The starting design is a 63-residue minibinder, a pair of helices joined by a short loop, set against the transcription antitermination protein NusB from Pseudomonadota.

Target sequence: MAQSNRNQFEKNRAARLAAVQALYQISETEQTASAVIEEFILHRFNSGDYPVSVDIALFRNLITTACERRQDIRDIILANLSQEWTIERLESILKAILQVATAEFLGQLTTVPAPVIISEYVDITHGFFEGKEPGFVNSYLDKVAKNLGYSLSKPKK

Starting binder: MDEEALAELERLREKLIIEAMYIFERPGGKKSERKLRAIMRAWRKVTRAIRELREEEERRRRQ

In silico complex, binder last:
Amino acid sequence: MAQSNRNQFEKNRAARLAAVQALYQISETEQTASAVIEEFILHRFNSGDYPVSVDIALFRNLITTACERRQDIRDIILANLSQEWTIERLESILKAILQVATAEFLGQLTTVPAPVIISEYVDITHGFFEGKEPGFVNSYLDKVAKNLGYSLSKPKK
Amino acid sequence: MDEEALAELERLREKLIIEAMYIFERPGGKKSERKLRAIMRAWRKVTRAIRELREEEERRRRQ
């Protein structure tokens, strides 16, 4: 039971990072979303060098939601940025993190508690930045989760 | 522009993405975070390099 839950947690972590990477690749190249999704699934999740266990359904759903709900997600980002940030001045990778995380909440793509989801994207942000960006992502997602009706109470236990 | 150079950059991008997922999948301490940041920095540089090479090729075709 506990090992099975830990395995799914790791599959979700990998799927979230991969979705951020994929969305960044889409923004930095002329590839379509479907071409990038297929590239990851066929070649990057099946590598023999580094056995990575990825929740492929979550990976796909994160990207497709981010792309299909692009305008809604842009509106949510604009409404929840602090005054010192503009969407045009966000680094492409930081924007990708916000887009994927907002898509997870907006699409209700997992059943894990909101504090867990927020922590995962803050961890991803630490993988790119040493500065104020992780704190910013935390504050942003806290607002988004509240505005979308999620509980921010930590689960007991 | 050298097609071999582009193919090499694409292979490097693939390896960096996979290695980053592998490191990130298993939560670690500050040492893992530093390694992940180095890999992700390299990945972003390679991704931009691929874009720049493709844009250069497109400019040449339009002339």

On the binder's first helix, Ile17 lies against target Gln21, Phe40 and Arg44, while Ile18, Met21 and Tyr22 meet the target loop around Tyr50. Binder Phe24 sits among target Arg13, Leu17, Asp123 and Ile124. The second helix runs from target His126 and Phe128 to target Tyr24 and Glu28.

All structures and binding effects here, however believable, are computed rather than measured. Each mutant is compared with the reference, the best design so far.

## Mutant 1: position 33

Glu33→Arg ranks better and becomes the reference. The glutamate on the second helix only grazed target His126, whereas arginine rests against it. The longer, positive side chain may also suit the nearby target Asp123, though no salt bridge to it appears.

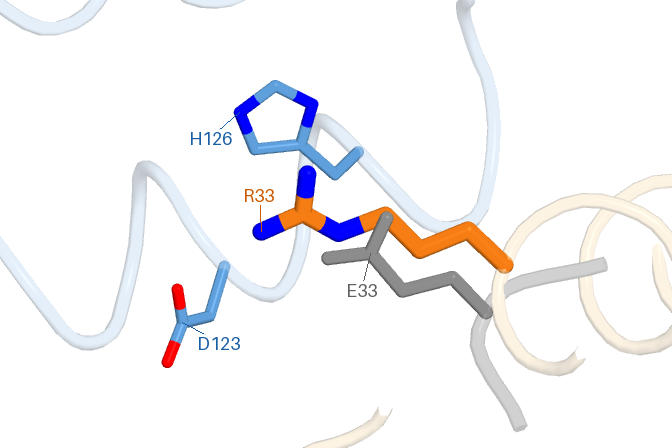
Glu33→Arg beside target Asp123 and His126, with the old side chain gray, the new one orange and target residues blue. These views use one predicted model apiece and draw its polar contacts as dashes; some don't hold up in repeat predictions, and the text doesn't count them.

## Mutant 2: position 24

Phe24→Thr is far less likely to bind, by the model, and is dropped. The ring lay among target Arg13, Leu17, Asp123 and Ile124, and with threonine the binder cannot be placed reliably. A small polar side chain probably leaves this partly hydrophobic site unfilled.

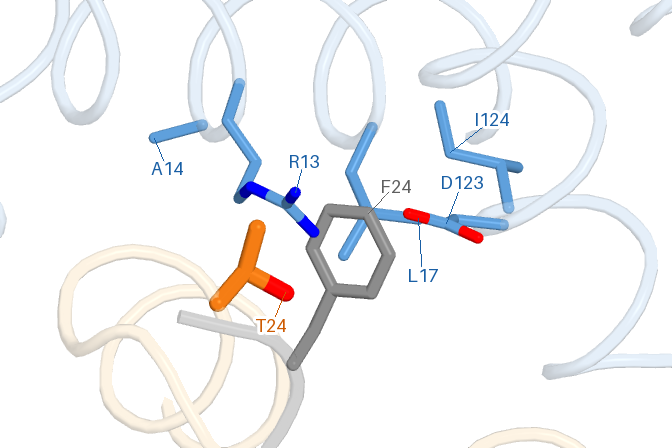
Phe24→Thr with target Arg13, Leu17, Asp123 and Ile124.

## Mutant 3: position 40

With Met40→Leu, predicted affinity falls, so methionine stays. Both residues touch target Phe128, and leucine adds target Gly127. The contacts do not explain the loss, though a branched side chain may fit less comfortably than a flexible one.

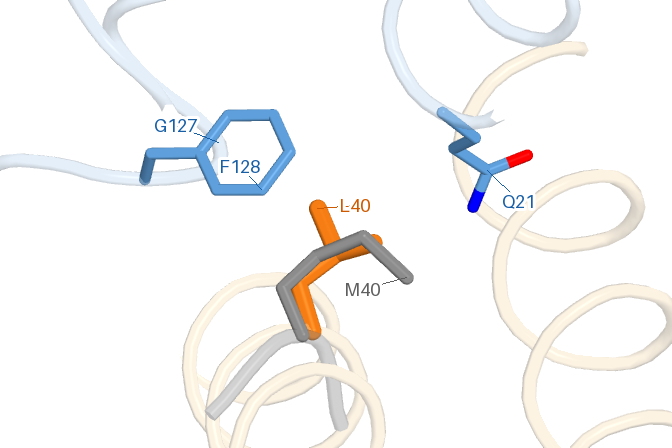
Met40→Leu near target Gln21, Gly127 and Phe128.

## Mutant 4: positions 27 and 37

Pro27→Trp/Arg37→His ranks far worse and is discarded. Binder Arg37 lay along target Gly127 to Glu130, hydrogen-bonding to the backbone of target His126 and forming a salt bridge with that glutamate. Histidine is shorter and mostly neutral, while replacing proline could reshape the binder's loop, which had no lasting contact there. Either edit might explain why the mutant's pose is uncertain.

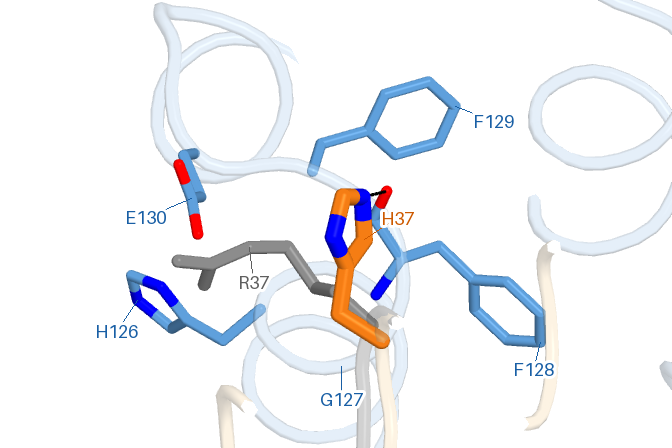
Arg37→His beside target His126 through Glu130.

## Mutant 5: positions 14 and 24

Glu14→Val/Phe24→Asn underperforms badly in silico, leaving the reference unchanged. No dependable pose emerges. Binder Glu14 only brushed the target, so the lost ring at position 24 is the likelier cause, as with threonine, but neither edit is tested alone.

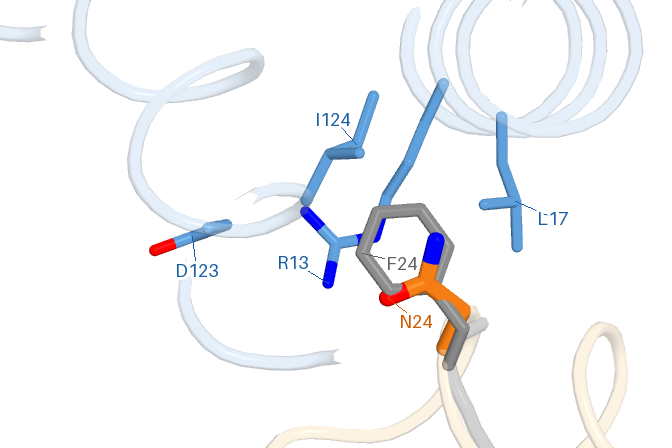
Phe24→Asn, laid onto the earlier design's pose, with target Arg13, Leu17, Asp123 and Ile124.

## Mutant 6: positions 26 and 36

Arg26→Glu/Leu36→Thr is predicted to bind much more weakly and is set aside. Binder Leu36 covered target Gly127, while Arg26, in the binder's loop, had no persistent partner. The mutant has no trustworthy pose; lost hydrophobic cover and reversed charge are both possible reasons.

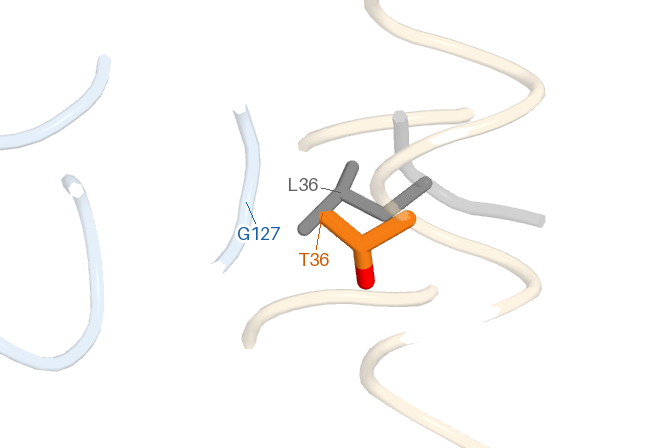
Leu36→Thr next to target Gly127.

## Mutant 7: positions 14 and 21

Glu14→Asp/Met21→Gln outperforms the reference in silico and replaces it. Where glutamate made only glancing contact, aspartate forms a salt bridge with target Arg44, despite approaching the like charge of target Glu39. Binder Gln21 keeps most of methionine's contacts and adds hydrogen bonds to target Tyr50 and the backbone of target Ala14. This mutant alone cannot divide the credit.

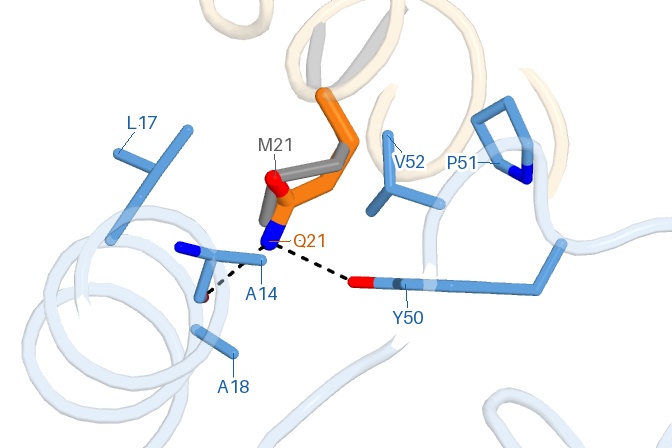
Met21→Gln among target Ala14, Leu17, Ala18, Tyr50, Pro51 and Val52.

## Mutant 8: position 48

Arg48→Lys ranks about the same, and arginine is retained. It had no stable contact, and lysine merely skims target Tyr24 and Glu28. This position appears to tolerate either positive side chain.

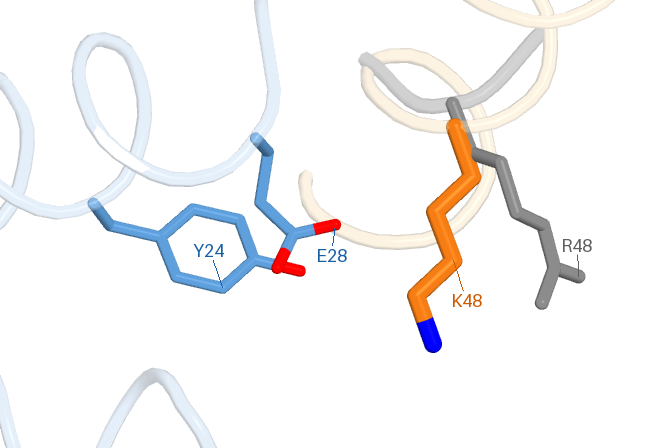
Arg48→Lys near target Tyr24 and Glu28.

## Mutant 9: position 17

Predicted affinity falls with Ile17→Phe, which is not kept. The ring retains isoleucine's contacts with target Gln21, Phe40 and Arg44 and also reaches target Ala18, Phe45 and Tyr50. However, binder Gln21 loses target Leu17 and Val52, and binder Trp43 loses target Phe128. The extra bulk may push neighbouring side chains out of place.

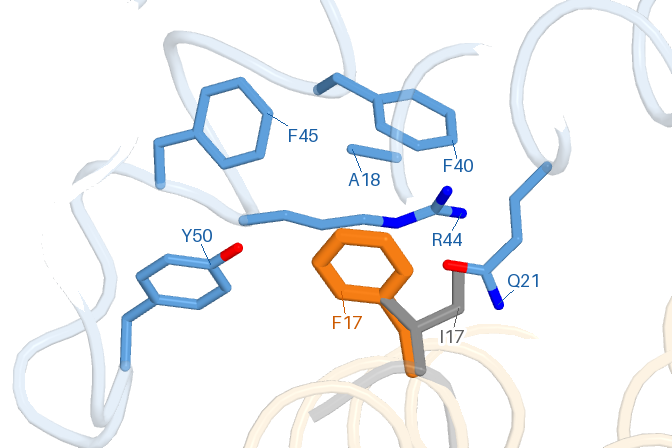
Ile17→Phe among target Ala18, Gln21, Phe40, Arg44, Phe45 and Tyr50.

## Mutant 10: position 40

Met40→Glu is less likely to bind, by the model, so the reference stands. Glutamate still touches target Phe128, but putting a charge against an aromatic ring probably costs water contacts without repaying them. Together with leucine's result, this suggests a preference for a side chain both nonpolar and unbranched.

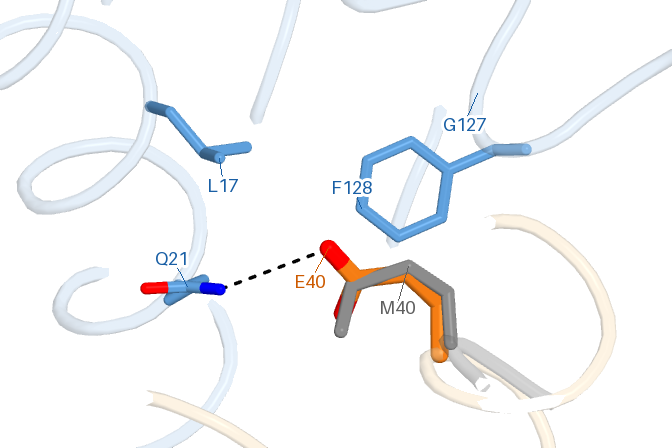
Met40→Glu with target Leu17, Gln21, Gly127 and Phe128.

## Mutant 11: positions 33 and 47

Arg33→Lys/Thr47→Ala ranks far worse and is abandoned. Lysine preserves the contact with target His126, while alanine gives up threonine's contact with target Tyr24. That loss may matter, as may arginine's flat guanidinium group, but the contacts hardly account for so large a drop.

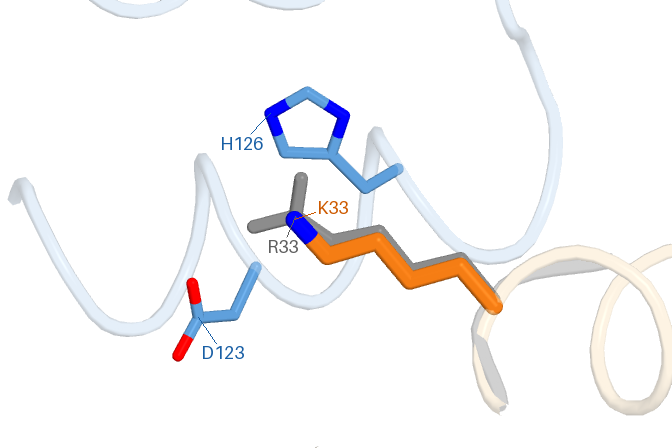
Arg33→Lys beside target Asp123 and His126.

## Mutant 12: positions 24 and 43

Phe24→Trp/Trp43→Phe underperforms in silico and is not adopted. Binder Trp24 keeps phenylalanine's partners and adds a hydrogen bond to the backbone of target Arg13. The smaller ring at binder position 43 still meets target Gln21 and Tyr24 but no longer reaches target Ile93 or Phe128. That lost coverage is a plausible cause, although Trp24 could also contribute.

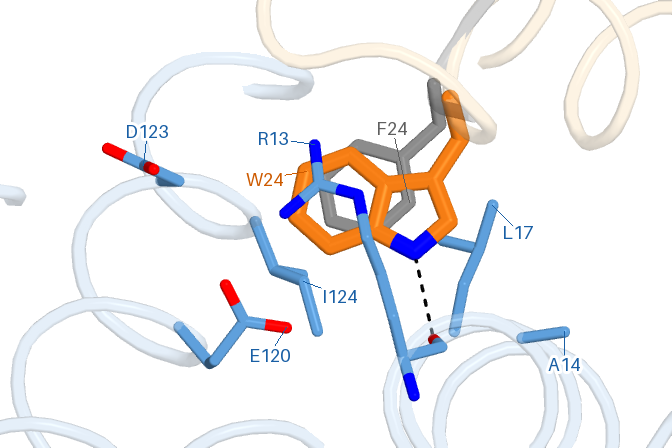
Phe24→Trp with target Arg13, Leu17, Glu120, Asp123 and Ile124.

## Mutant 13: positions 18 and 25

Ile18→Phe/Glu25→Leu leaves predicted affinity essentially level, and neither edit carries forward. Phenylalanine adds target Arg44 and Asp49 to isoleucine's contacts with target Tyr50 and Pro51. Leucine keeps target Val52 and adds target Glu10. The new partners are charged, so nonpolar contact may earn little, or the edits may offset each other.

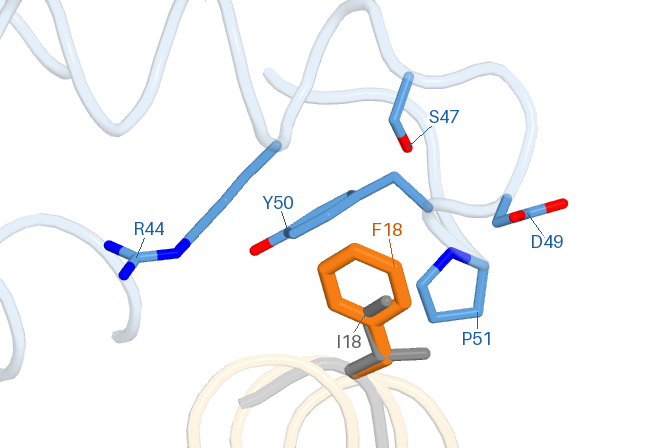
Ile18→Phe beside target Arg44, Ser47, Asp49, Tyr50 and Pro51.

## Mutant 14: position 21

Gln21→Met is about as likely to bind, by the model, and glutamine remains. This reversal removes the hydrogen bonds to target Ala14 and Tyr50 while preserving the packing. Those bonds therefore seem to add little overall, which points to binder Asp14 as the main source of the gain in mutant 7.

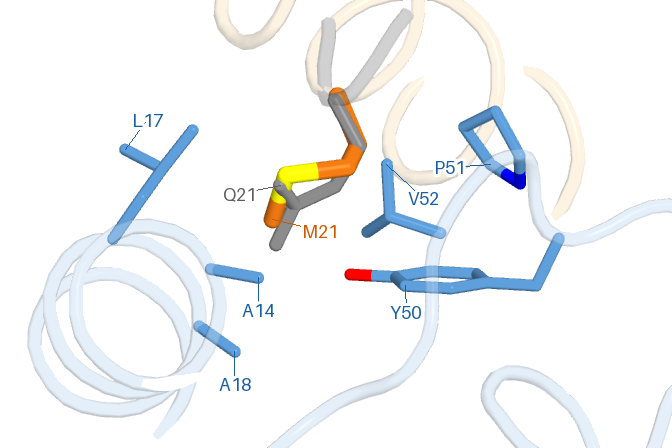
Gln21→Met among target Ala14, Leu17, Ala18, Tyr50, Pro51 and Val52.

## Mutant 15: positions 21 and 44

Gln21→Tyr/Arg44→Tyr is predicted to bind far more weakly and is dropped. Binder Tyr21 touches the same residues as glutamine without its hydrogen bonds, but methionine managed without them too. Binder Tyr44 keeps target Tyr24 and loses target Ile93. Crowding at position 21, or lost reach and charge at 44, could be responsible.

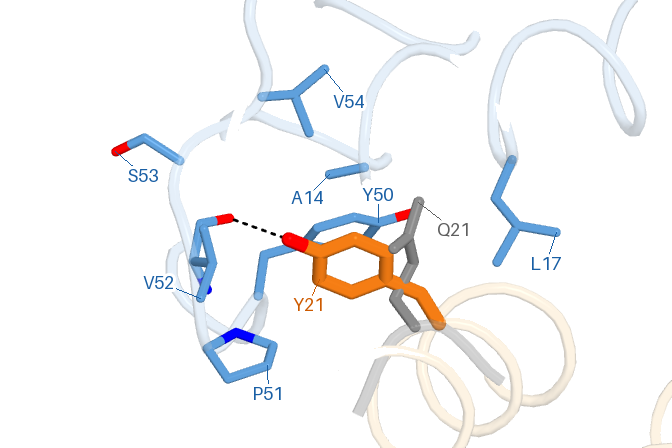
Gln21→Tyr with target Ala14, Leu17 and Tyr50 through Val54.

## Mutant 16: positions 13 and 25

With Arg13→Lys/Glu25→Gln, predicted affinity rises, making this the reference. Lysine keeps the salt bridge with target Glu39 and gains a hydrogen bond to target Gln25, though it remains near the positive target Arg44. Binder Gln25 still touches target Val52 and sheds a negative charge that, in the starting design, lay near target Glu10. Either edit, or both, may help.

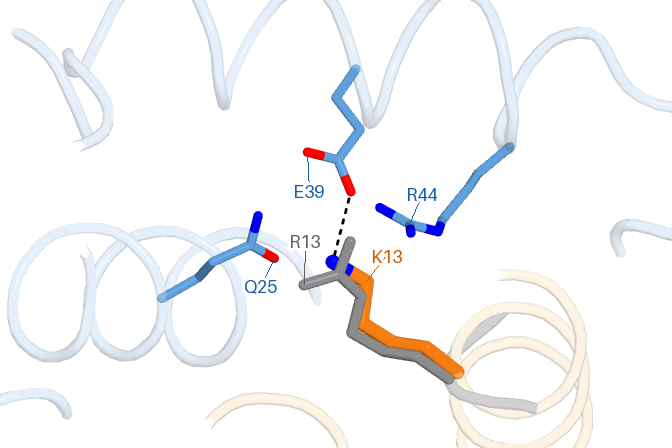
Arg13→Lys with target Gln25, Glu39 and Arg44.

## Mutant 17: position 25

Gln25→Val ranks worse, so glutamine is kept. Valine holds target Val52 and adds target Glu10 and Ala14, while binder Gln21 loses target Pro51. Since the mutant carrying leucine here held level, valine's poor fit to a helix is a likelier explanation than its nonpolar character.

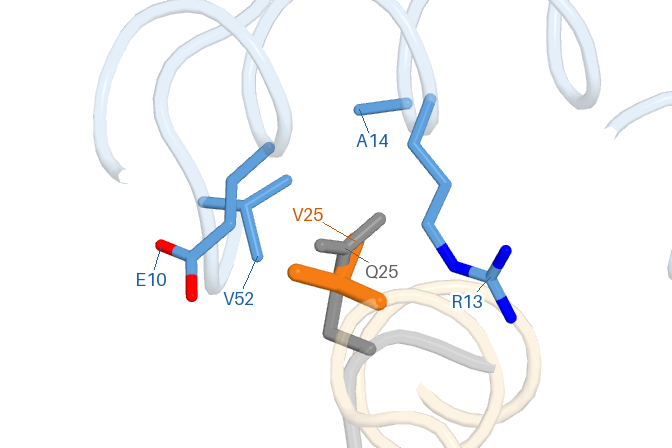
Gln25→Val near target Glu10, Arg13, Ala14 and Val52.

## The resulting design

The best design is mutant 16, carrying Arg13→Lys/Glu14→Asp/Met21→Gln/Glu25→Gln/Glu33→Arg. It ranks far better than the start, and its interface is predicted with confidence.

Final binder: MDEEALAELERLKDKLIIEAQYIFQRPGGKKSRRKLRAIMRAWRKVTRAIRELREEEERRRRQ

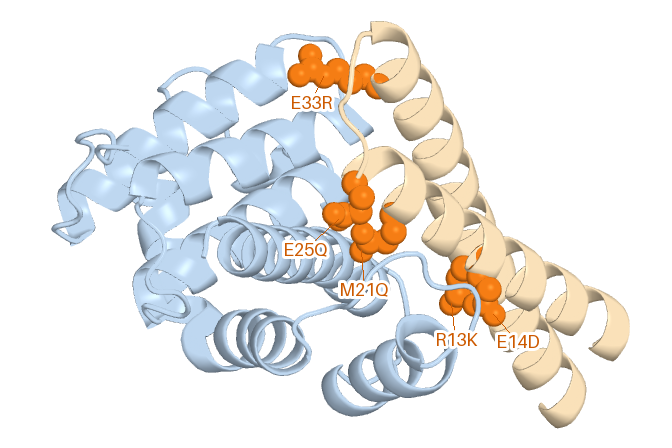
The final complex, with the target pale blue, the binder pale orange and side chains that differ from the start as orange spheres.

## What NusB wants from a binder

The predictions favor a nonpolar centre: binder Phe24 against target Leu17 and Ile124, a compact Ile17 against target Phe40, and a flexible Met40 on target Phe128. Around it, they favor binder Asp14 pairing with target Arg44, Arg33 resting on target His126, and either glutamine or methionine at binder position 21.

Evidence from paired edits, which is less certain, supports binder Lys13 and Gln25, and keeping Leu36, Arg37, Trp43, Arg44 and Thr47. Binder position 48 accepts arginine or lysine.

The models disfavor small polar residues at binder position 24, an aromatic ring at 17, leucine or glutamate at 40, and valine at 25. Against this target, fit and charge placement appear to matter more than simply touching more residues.